Target, a PadR family transcriptional regulator from Saliphagus: MADLTGFQRDLLFVLSGMGTPSGSELMSEVEQSQDRPVLHGRLYSNLDELVEAGYIEKGELDGRTNYYALTDEGYEKLRARHEWEQEHLEARPAADAE

Starting antibody Fv: VH: QVQLQESGPGLVAPSQSLSITCTVSGFSLTQNHVNWVRQPPGKGLEWLGMIRSNGRTAYNSALKSRLSISKDNSKSQVFLKMNSLHTDDTARYYCARRFPMALAYWGQGTTLTVSS VL: DIVLTQSPASLSASVGETVTITCRASGNIINILAWYQQKQGKSPQLLVYYASNLADGVPSRFSGSGSGTQYSLKINSLQPEDFGSYYCQHNSSKSVTFGGGTKLEIK

The two are predicted to dock like this:
Amino acid sequence: MADLTGFQRDLLFVLSGMGTPSGSELMSEVEQSQDRPVLHGRLYSNLDELVEAGYIEKGELDGRTNYYALTDEGYEKLRARHEWEQEHLEARPAADAE
Amino acid sequence: QVQLQESGPGLVAPSQSLSITCTVSGFSLTQNHVNWVRQPPGKGLEWLGMIRSNGRTAYNSALKSRLSISKDNSKSQVFLKMNSLHTDDTARYYCARRFPMALAYWGQGTTLTVSS
Amino acid sequence: DIVLTQSPASLSASVGETVTITCRASGNIINILAWYQQKQGKSPQLLVYYASNLADGVPSRFSGSGSGTQYSLKINSLQPEDFGSYYCQHNSSKSVTFGGGTKLEIK
Repeated sequence: MADLTGFQRDLLFVLSGMGTPSGSELMSEVEQSQDRPVLHGRLYSNLDELVEAGYIEKGELDGRTNYYALTDEGYEKLRARHEWEQEHLEARPAADAE
Repeated sequence: QVQLQESGPGLVAPSQSLSITCTVSGFSLTQNHVNWVRQPPGKGLEWLGMIRSNGRTAYNSALKSRLSISKDNSKSQVFLKMNSLHTDDTARYYCARRFPMALAYWGQGTTLTVSS
Repeated sequence: DIVLTQSPASLSASVGETVTITCRASGNIINILAWYQQKQGKSPQLLVYYASNLADGVPSRFSGSGSGTQYSLKINSLQPEDFGSYYCQHNSSKSVTFGGGTKLEIK
């Protein structure tokens, strides 16, 4: 089902709301979203894994800045996960008293 | 200044092979992705394939068996090769630098005529 | 693979008019859509990327919009230099697809 770690999935979700951020913009948003510091090495090694898997596109924006962007494939991973989560929550009996 | 320039043979006989070179400047092939796109006369744009900064390639599935894209990072050149040419392959061929989910910088293109 | 259907295929308009070109995707493309202008005999030029971001140097009379499967390029107050062909484009990590094009001609 999911072949991503929880942190990698969080990266995809954060990125899905940002368009085409730089690595530093993405880092700032991830730290803000999780309300804790994130090590540079952890962030970029996981981004590289997601790029290799085809879920994120990385490239040069202008000279020395790279961009990161969610791919169709990355979005489909998130949609599949979201649908799976929704199915399980909706399978919960609506009637806690019933 | 970012520039791309295609060069090719112009005229080729059917069943022969095509080789087109894209020479780039103003950016590094180790940091950028390059795409190939063609346009038959009076027709729309057709994507052929790309080579990523890391050298991995992807191709239009309809043409994949005939296409090969490679590059020489030190010479700033990307190469398109296409085998078993048909008259339908007559088109203007472009190389373009990938930009966030788009193609922002295009060469002028080079025309290939496949004449029987 | 995603198929992009542009409409109309051709359009006639006068200078000063406002026109809208549409691009429909066969599935949700999550704003991964670009618009290009191509004048006769010239290379395509990027107008819009990520559905609504104007590329550098593109006049503000151009705007892109849409979400999901429905996207539009709007050109306010047409100028003489705006006539030509327009293409939408989507890409995945492994492929790029163009719409069939819209030719915008002077009335």

The site spans strands carrying E57, K58, E60, Y67 and A69, the helical residue E52, and a helix presenting D72, E73 and Y75. Binder residues are marked HC (heavy chain) or LC (light chain), and unmarked residues belong to the target. Numbering is sequential along each chain and follows no antibody scheme.

All structures and binding outcomes here are computer predictions, not measurements. Each mutant is made from and compared with the reference, the best design so far, which is initially the starting Fv.

Problem: HC N32 hydrogen-bonds to E60, HC R98 forms a salt bridge with E57, and LC I30 rests against Y75. How would HC N32D/HC R98S/LC I30L change the interaction?

Solution: It is predicted to weaken it greatly. No reliable bound arrangement emerges. Removing a positive charge and adding a negative one probably suits this acidic surface poorly, though the edits are not separated here.

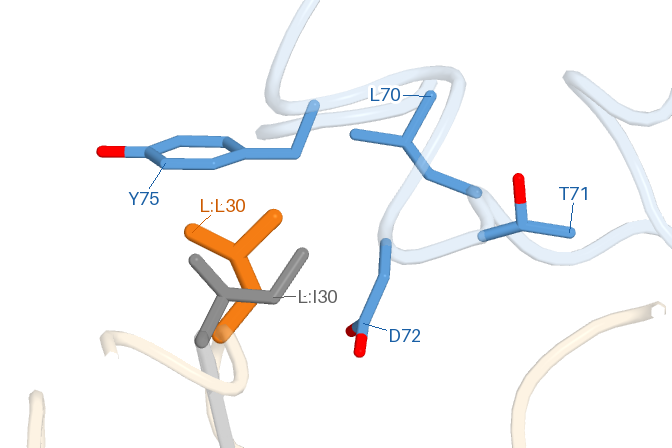
LC I30L overlaid on the reference pose, with the old side chain gray, the new one orange, and target residues L70, T71, D72 and Y75 blue. In every panel, a dashed line is a polar contact in that particular model; the text follows the consensus of the predictions, so the two can differ.

Problem: HC R98 lies against E57 and pairs with its charge. True or false: HC R98S alone strengthens predicted binding.

Solution: False; predicted binding gets much weaker. The binder's placement becomes uncertain, likely because a short, neutral serine cannot replace the salt bridge.

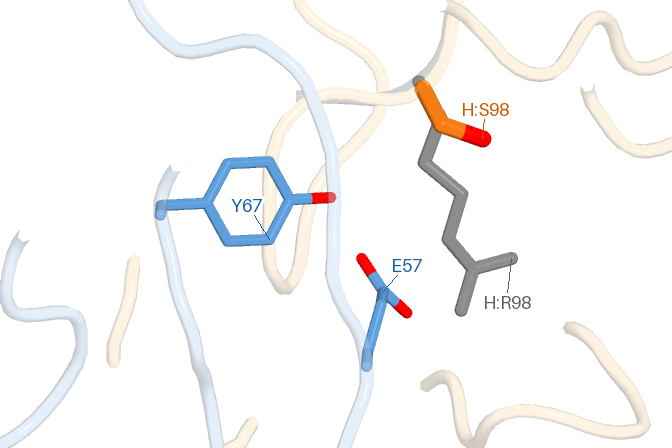
HC R98S overlaid on the reference pose, beside E57 and Y67.

Problem: LC I32 contacts T71, LC Y50 contacts G19, and LC S92 contacts D72. Is LC I32V/LC Y50A/LC S92H expected to increase affinity?

Solution: No; a large decrease is expected. The new contacts cannot be assigned reliably. Shrinking LC I32 and LC Y50 may cost packing, while histidine may crowd D72.

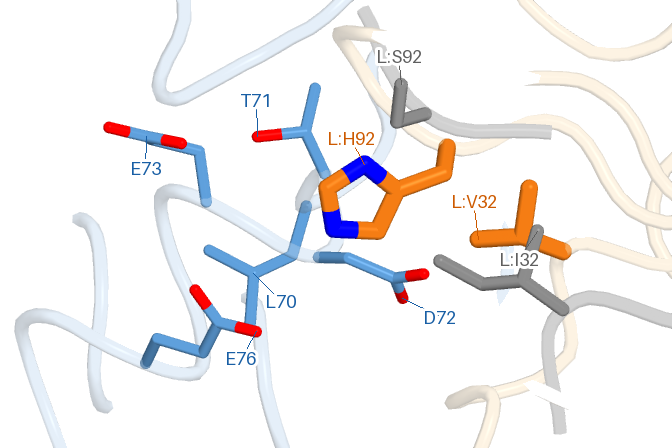
LC S92H and LC I32V near T71, D72 and E73.

Problem: HC M101, in CDR-H3, lies across E57 and A69. Does HC M101T tend to improve or spoil modelled binding?

Solution: It tends to spoil it in the model, and the complex is poorly defined. Threonine, short and branched, probably cannot cover the strand surface that methionine reaches.

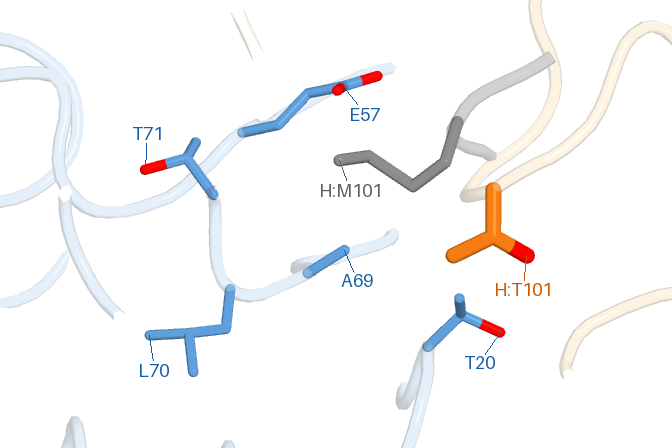
HC M101T near E57, A69, L70 and T71.

Problem: HC R56 forms a salt bridge with E52, LC Y50 touches G19, and LC S93 meets T71 and hydrogen-bonds to E73. How would HC R56H/LC Y50I/LC S93A change the interaction?

Solution: It would be expected to weaken it. No dependable structure results, but mostly neutral histidine is a poor salt-bridge partner and alanine lacks serine's hydroxyl, so lost polar contacts are a plausible cause.

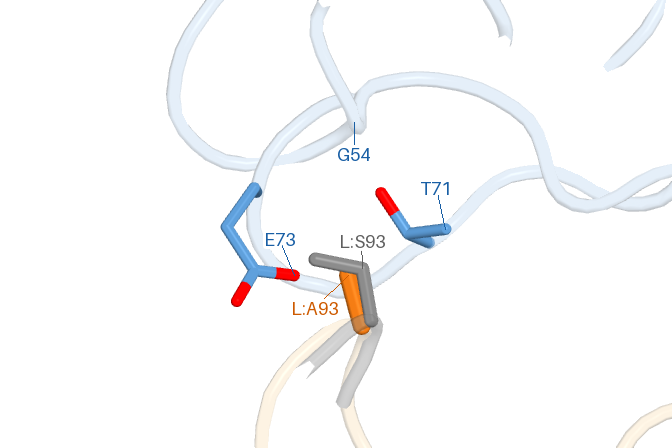
LC S93A near G54, T71 and E73.

Problem: HC P100 sits against T20, L61 and Y67, while LC N28 only grazes Y75. True or false: HC P100L/LC N28F strengthens predicted binding.

Solution: True, predicted binding improves, and this mutant becomes the reference. HC L100 keeps T20 and Y67 and adds a backbone hydrogen bond to Y67, possibly because leucine has the amide hydrogen that proline lacks. LC F28 lies against Y75. Nearby, HC F99 gains contact with Y67 and LC I30 with L70. Either edit could account for the gain.

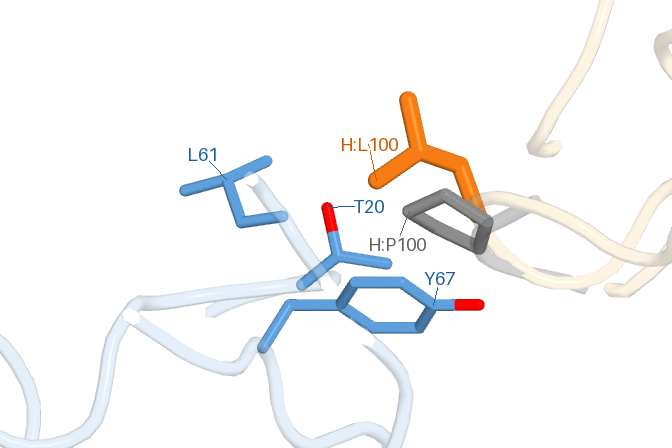
HC P100L near T20, L61 and Y67.

Problem: HC S28 brushes E60, HC R98 pairs with E57, and LC Y50 touches G19. Is HC S28K/HC R98K/LC Y50R expected to increase affinity?

Solution: No; a steep decrease is expected, with no trustworthy docking. Extra positive charge appears insufficient even on an acidic site. Lysine may miss arginine's geometry at E57, although the other edits could also be responsible.

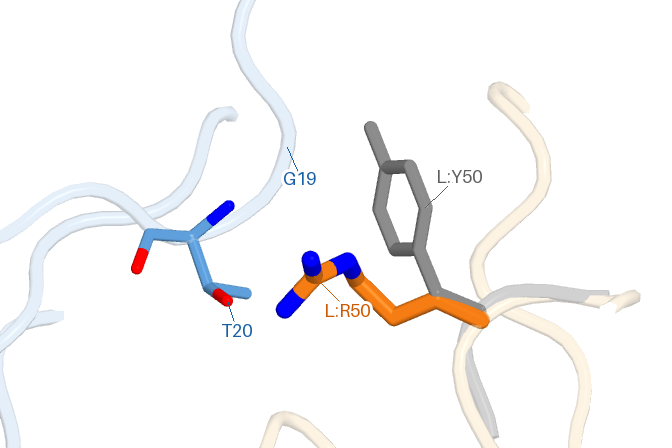
LC Y50R overlaid on the reference pose, beside G19 and T20.

Problem: HC L100 contacts T20 and Y67, bonding to Y67 through its backbone. LC S93 contacts G54 and T71 and hydrogen-bonds to E73. Does HC L100K/LC S93P tend to improve or spoil binding?

Solution: It is predicted to spoil it badly, leaving the binding mode unresolved. Proline has neither a hydroxyl nor an amide hydrogen to offer E73, and lysine puts a charge where leucine packed; either may contribute.

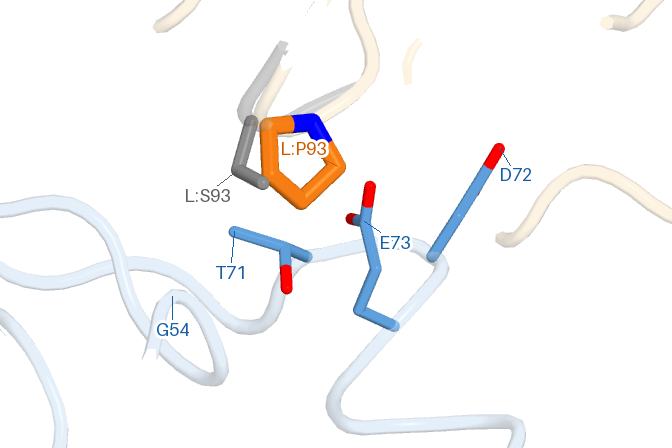
LC S93P overlaid on the reference pose, near G54, T71 and E73.

Problem: HC N32 hydrogen-bonds to E60, HC R98 pairs with E57, and LC K94 skims E73. How would HC N32Y/HC R98S/LC K94S change the interaction?

Solution: It would sharply weaken the modelled interaction. The contacts are uncertain, but HC R98S was already damaging alone and may be explanation enough.

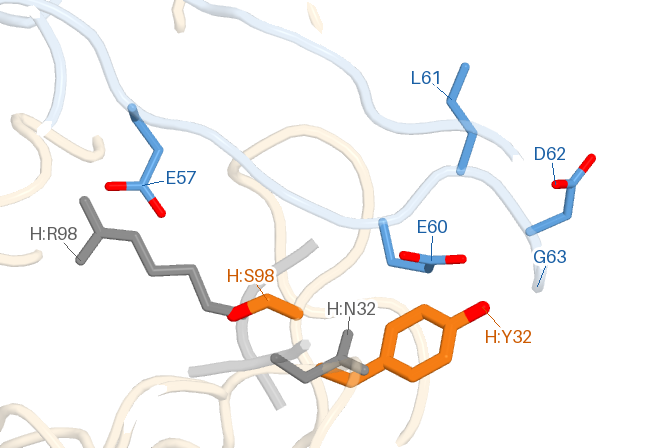
HC N32Y and HC R98S near E57, E60 and L61.

Problem: LC I30, in CDR-L1, rests on L70 and Y75. True or false: LC I30Y strengthens predicted binding.

Solution: True, computed binding improves, and the edit joins the reference. LC Y30 lies along Y75 and E76 and hydrogen-bonds to E76 and R79. A ring tipped with a hydroxyl seems well matched to this partly aromatic, partly charged helix face. New packing also appears between LC F28 and R79, LC I32 and D72, and HC H33 and E57.

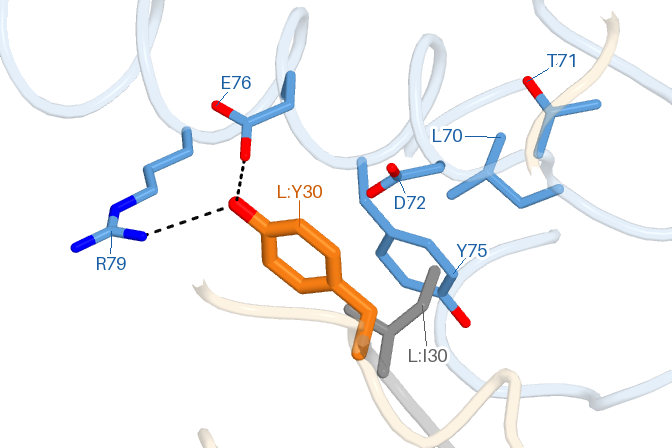
LC I30Y near L70, Y75, E76 and R79.

Problem: HC S53 has no stable target contact, HC M101 covers E57 and A69, and LC N91 hardly reaches D72. Is HC S53Y/HC M101F/LC N91S expected to increase affinity?

Solution: Yes, an increase is expected, and all three edits enter the reference. HC Y53 meets K58, HC F101 covers E57, A69, L70 and T71, and LC S91 stays marginal. HC Q31 gains a hydrogen bond to N66, and HC R97 trades its bond to the E60 backbone for a salt bridge, while HC H33 and HC F99 lose some packing. The rings plausibly fill unused space, but no edit is tested alone.

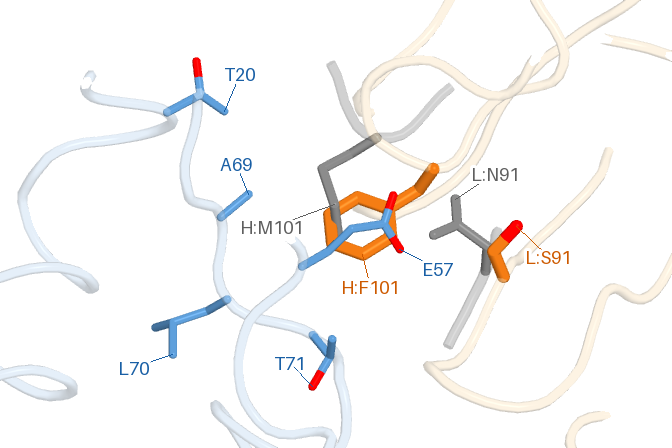
HC M101F and LC N91S with E57, A69, L70 and T71.

Problem: HC R98 pairs with E57, and HC F101 spans E57, A69, L70 and T71. Does HC R98A/HC F101M tend to improve or spoil binding?

Solution: It tends to spoil predicted binding severely. HC A98 loses E57 and merely brushes Y67, while HC M101 retains only E57 and T71. The missing salt bridge probably matters, as with serine, and reduced packing may add to the loss.

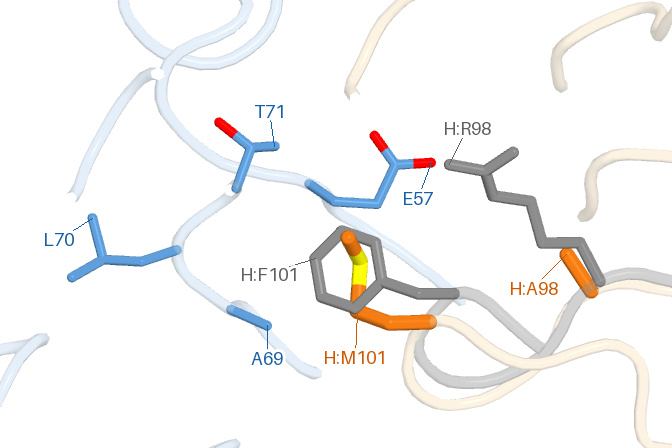
HC F101M and HC R98A with E57, A69, L70 and T71.

Problem: HC F27 grazes E60, HC Y53 leans on K58, and LC F28 leans on R79. How would HC F27L/HC Y53V/LC F28Y change the interaction?

Solution: It is predicted to weaken it greatly. HC L27 still grazes E60, but neither HC V53 nor LC Y28 holds a lasting contact, and HC Q31 loses its hydrogen bonds to E60 and N66. Besides the lost packing, replacing HC F27 may disturb the shape of CDR-H1.

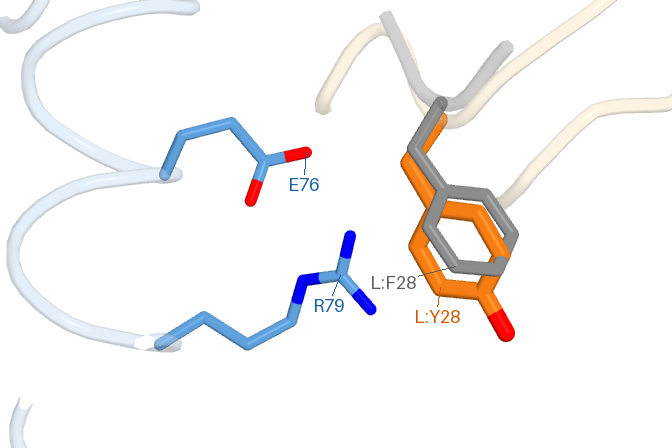
LC F28Y with E76 and R79.

Problem: HC R56 forms a salt bridge with E52, while LC S93 touches G54 and hydrogen-bonds to E73. True or false: HC R56E/LC S93L strengthens predicted binding.

Solution: False; predicted binding gets far weaker. HC E56 disengages, presumably repelled by E52. LC L93 touches G54 and E73 without hydrogen bonding, and the salt bridge from HC R97 to E60 also disappears. Both edits remove polar partners for acidic residues, so both may contribute.

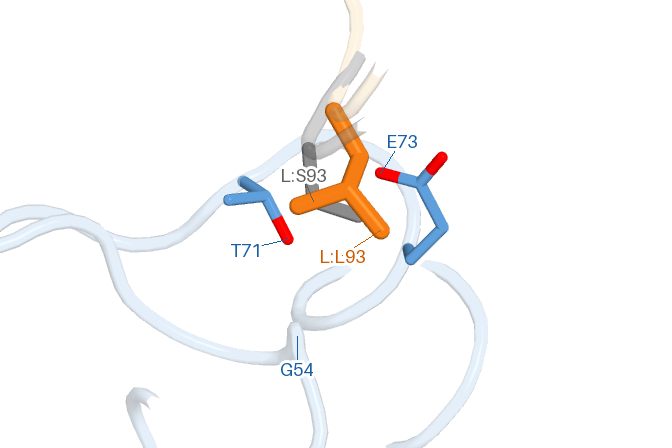
LC S93L near G54, T71 and E73.

Problem: HC Q31 bonds to the E60 backbone and to N66. LC Y30 covers D72, Y75 and E76 and bonds to E76 and R79, and LC I32 contacts T71 and D72. Is HC Q31S/LC Y30L/LC I32F expected to increase affinity?

Solution: No; a large decrease is expected. HC S31 bonds to E60 but loses N66, LC L30 sits on L70 and Y75 without hydrogen bonds, and LC F32 shifts to A69. The new nonpolar contacts apparently fail to repay the lost ones.

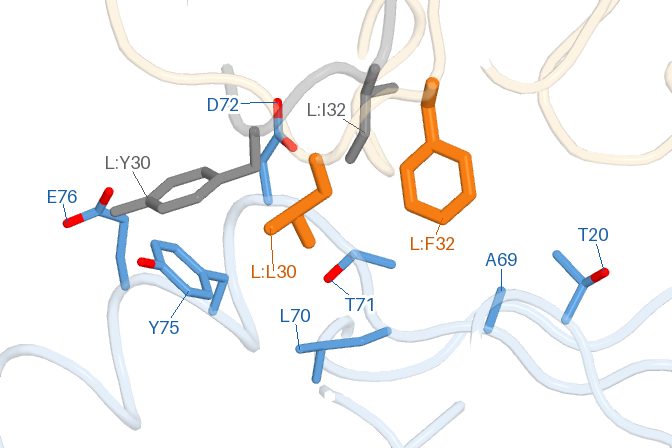
LC Y30L and LC I32F near A69, L70, T71, D72 and Y75.

Problem: HC F101 lies over E57, A69, L70 and T71, and LC S93 sits by G54, bonded to E73. Does HC F101W/LC S93R tend to improve or spoil binding?

Solution: It is computed to spoil it badly, and no convincing complex forms. Both replacements are larger, so crowding is a reasonable guess, though there are no contacts to confirm it.

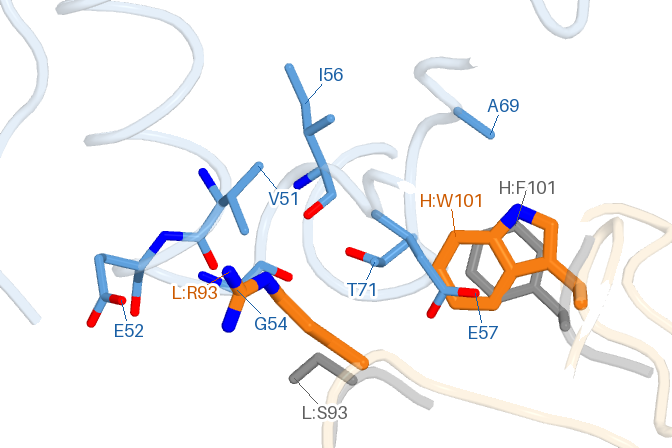
HC F101W and LC S93R overlaid on the reference pose, near E52, G54, E57, A69 and T71.

Problem: LC F28 rests against R79. How would LC F28Y alone change the interaction?

Solution: It likely wouldn't change predicted binding, and the reference keeps phenylalanine. LC Y28 also rests against R79, so the hydroxyl seems to add little. This suggests that the loss with HC F27L/HC Y53V/LC F28Y came mainly from the HC edits.

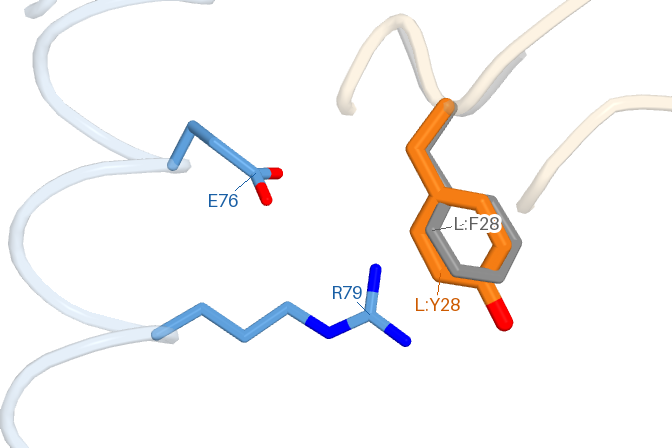
LC F28Y beside E76 and R79.

Problem: LC Y30 lies along D72, Y75 and E76 and hydrogen-bonds to E76 and R79. True or false: LC Y30S strengthens predicted binding.

Solution: False; modelled binding gets weaker. LC S30 bonds to D72 and still touches Y75, but loses E76 and R79. A hydroxyl seems less useful here without the ring's reach and surface.

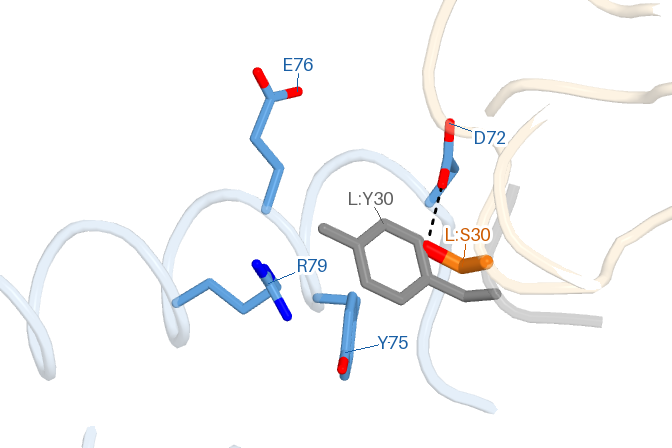
LC Y30S near D72, Y75, E76 and R79.

The best design overall carries HC S53Y/HC P100L/HC M101F and LC N28F/LC I30Y/LC N91S, and is predicted to bind far better than the starting Fv, with a confidently modelled interface.

Its sequence: VH: QVQLQESGPGLVAPSQSLSITCTVSGFSLTQNHVNWVRQPPGKGLEWLGMIRYNGRTAYNSALKSRLSISKDNSKSQVFLKMNSLHTDDTARYYCARRFLFALAYWGQGTTLTVSS VL: DIVLTQSPASLSASVGETVTITCRASGFIYNILAWYQQKQGKSPQLLVYYASNLADGVPSRFSGSGSGTQYSLKINSLQPEDFGSYYCQHSSSKSVTFGGGTKLEIK

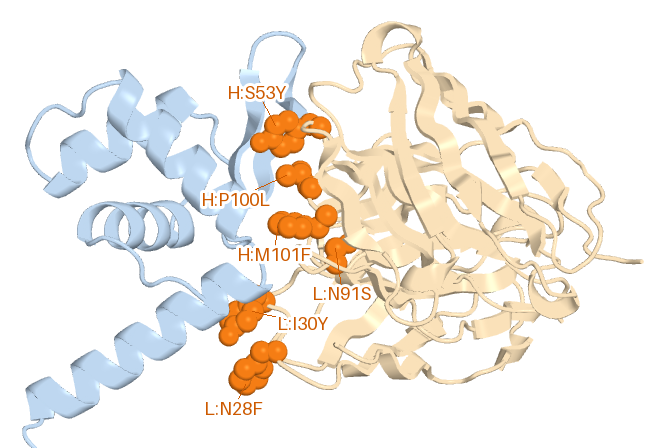
The whole final complex, with the target pale blue, the binder pale orange, and side chains that differ from the start as orange spheres.

The predictions favor a binder that gives this target's acidic residues well-placed partners. The clearest case is arginine at HC 98, facing E57: serine alone is very costly, and the mutants containing lysine or alanine also fare poorly. With less direct evidence, they favor keeping HC R56 for E52, HC Q31, HC N32 and HC R97 around E60, and a small hydrogen-bonding serine at LC 93 for E73.

Around these polar contacts, they favor fitted packing. Tyrosine at LC 30, reaching E76 and R79, outperforms both isoleucine and serine. Combined edits support leucine at HC 100 against Y67, phenylalanine at HC 101 over A69 to T71, and tyrosine at HC 53 on K58, while LC 28 accepts either phenylalanine or tyrosine beside R79.

The changes to avoid are shortening HC 98 or LC 30 and placing threonine at HC 101. Acidic side chains facing E52 or E60, tryptophan at HC 101, and replacements of LC I32, LC Y50 or LC S93 also look unfavorable, although these appear only alongside other edits.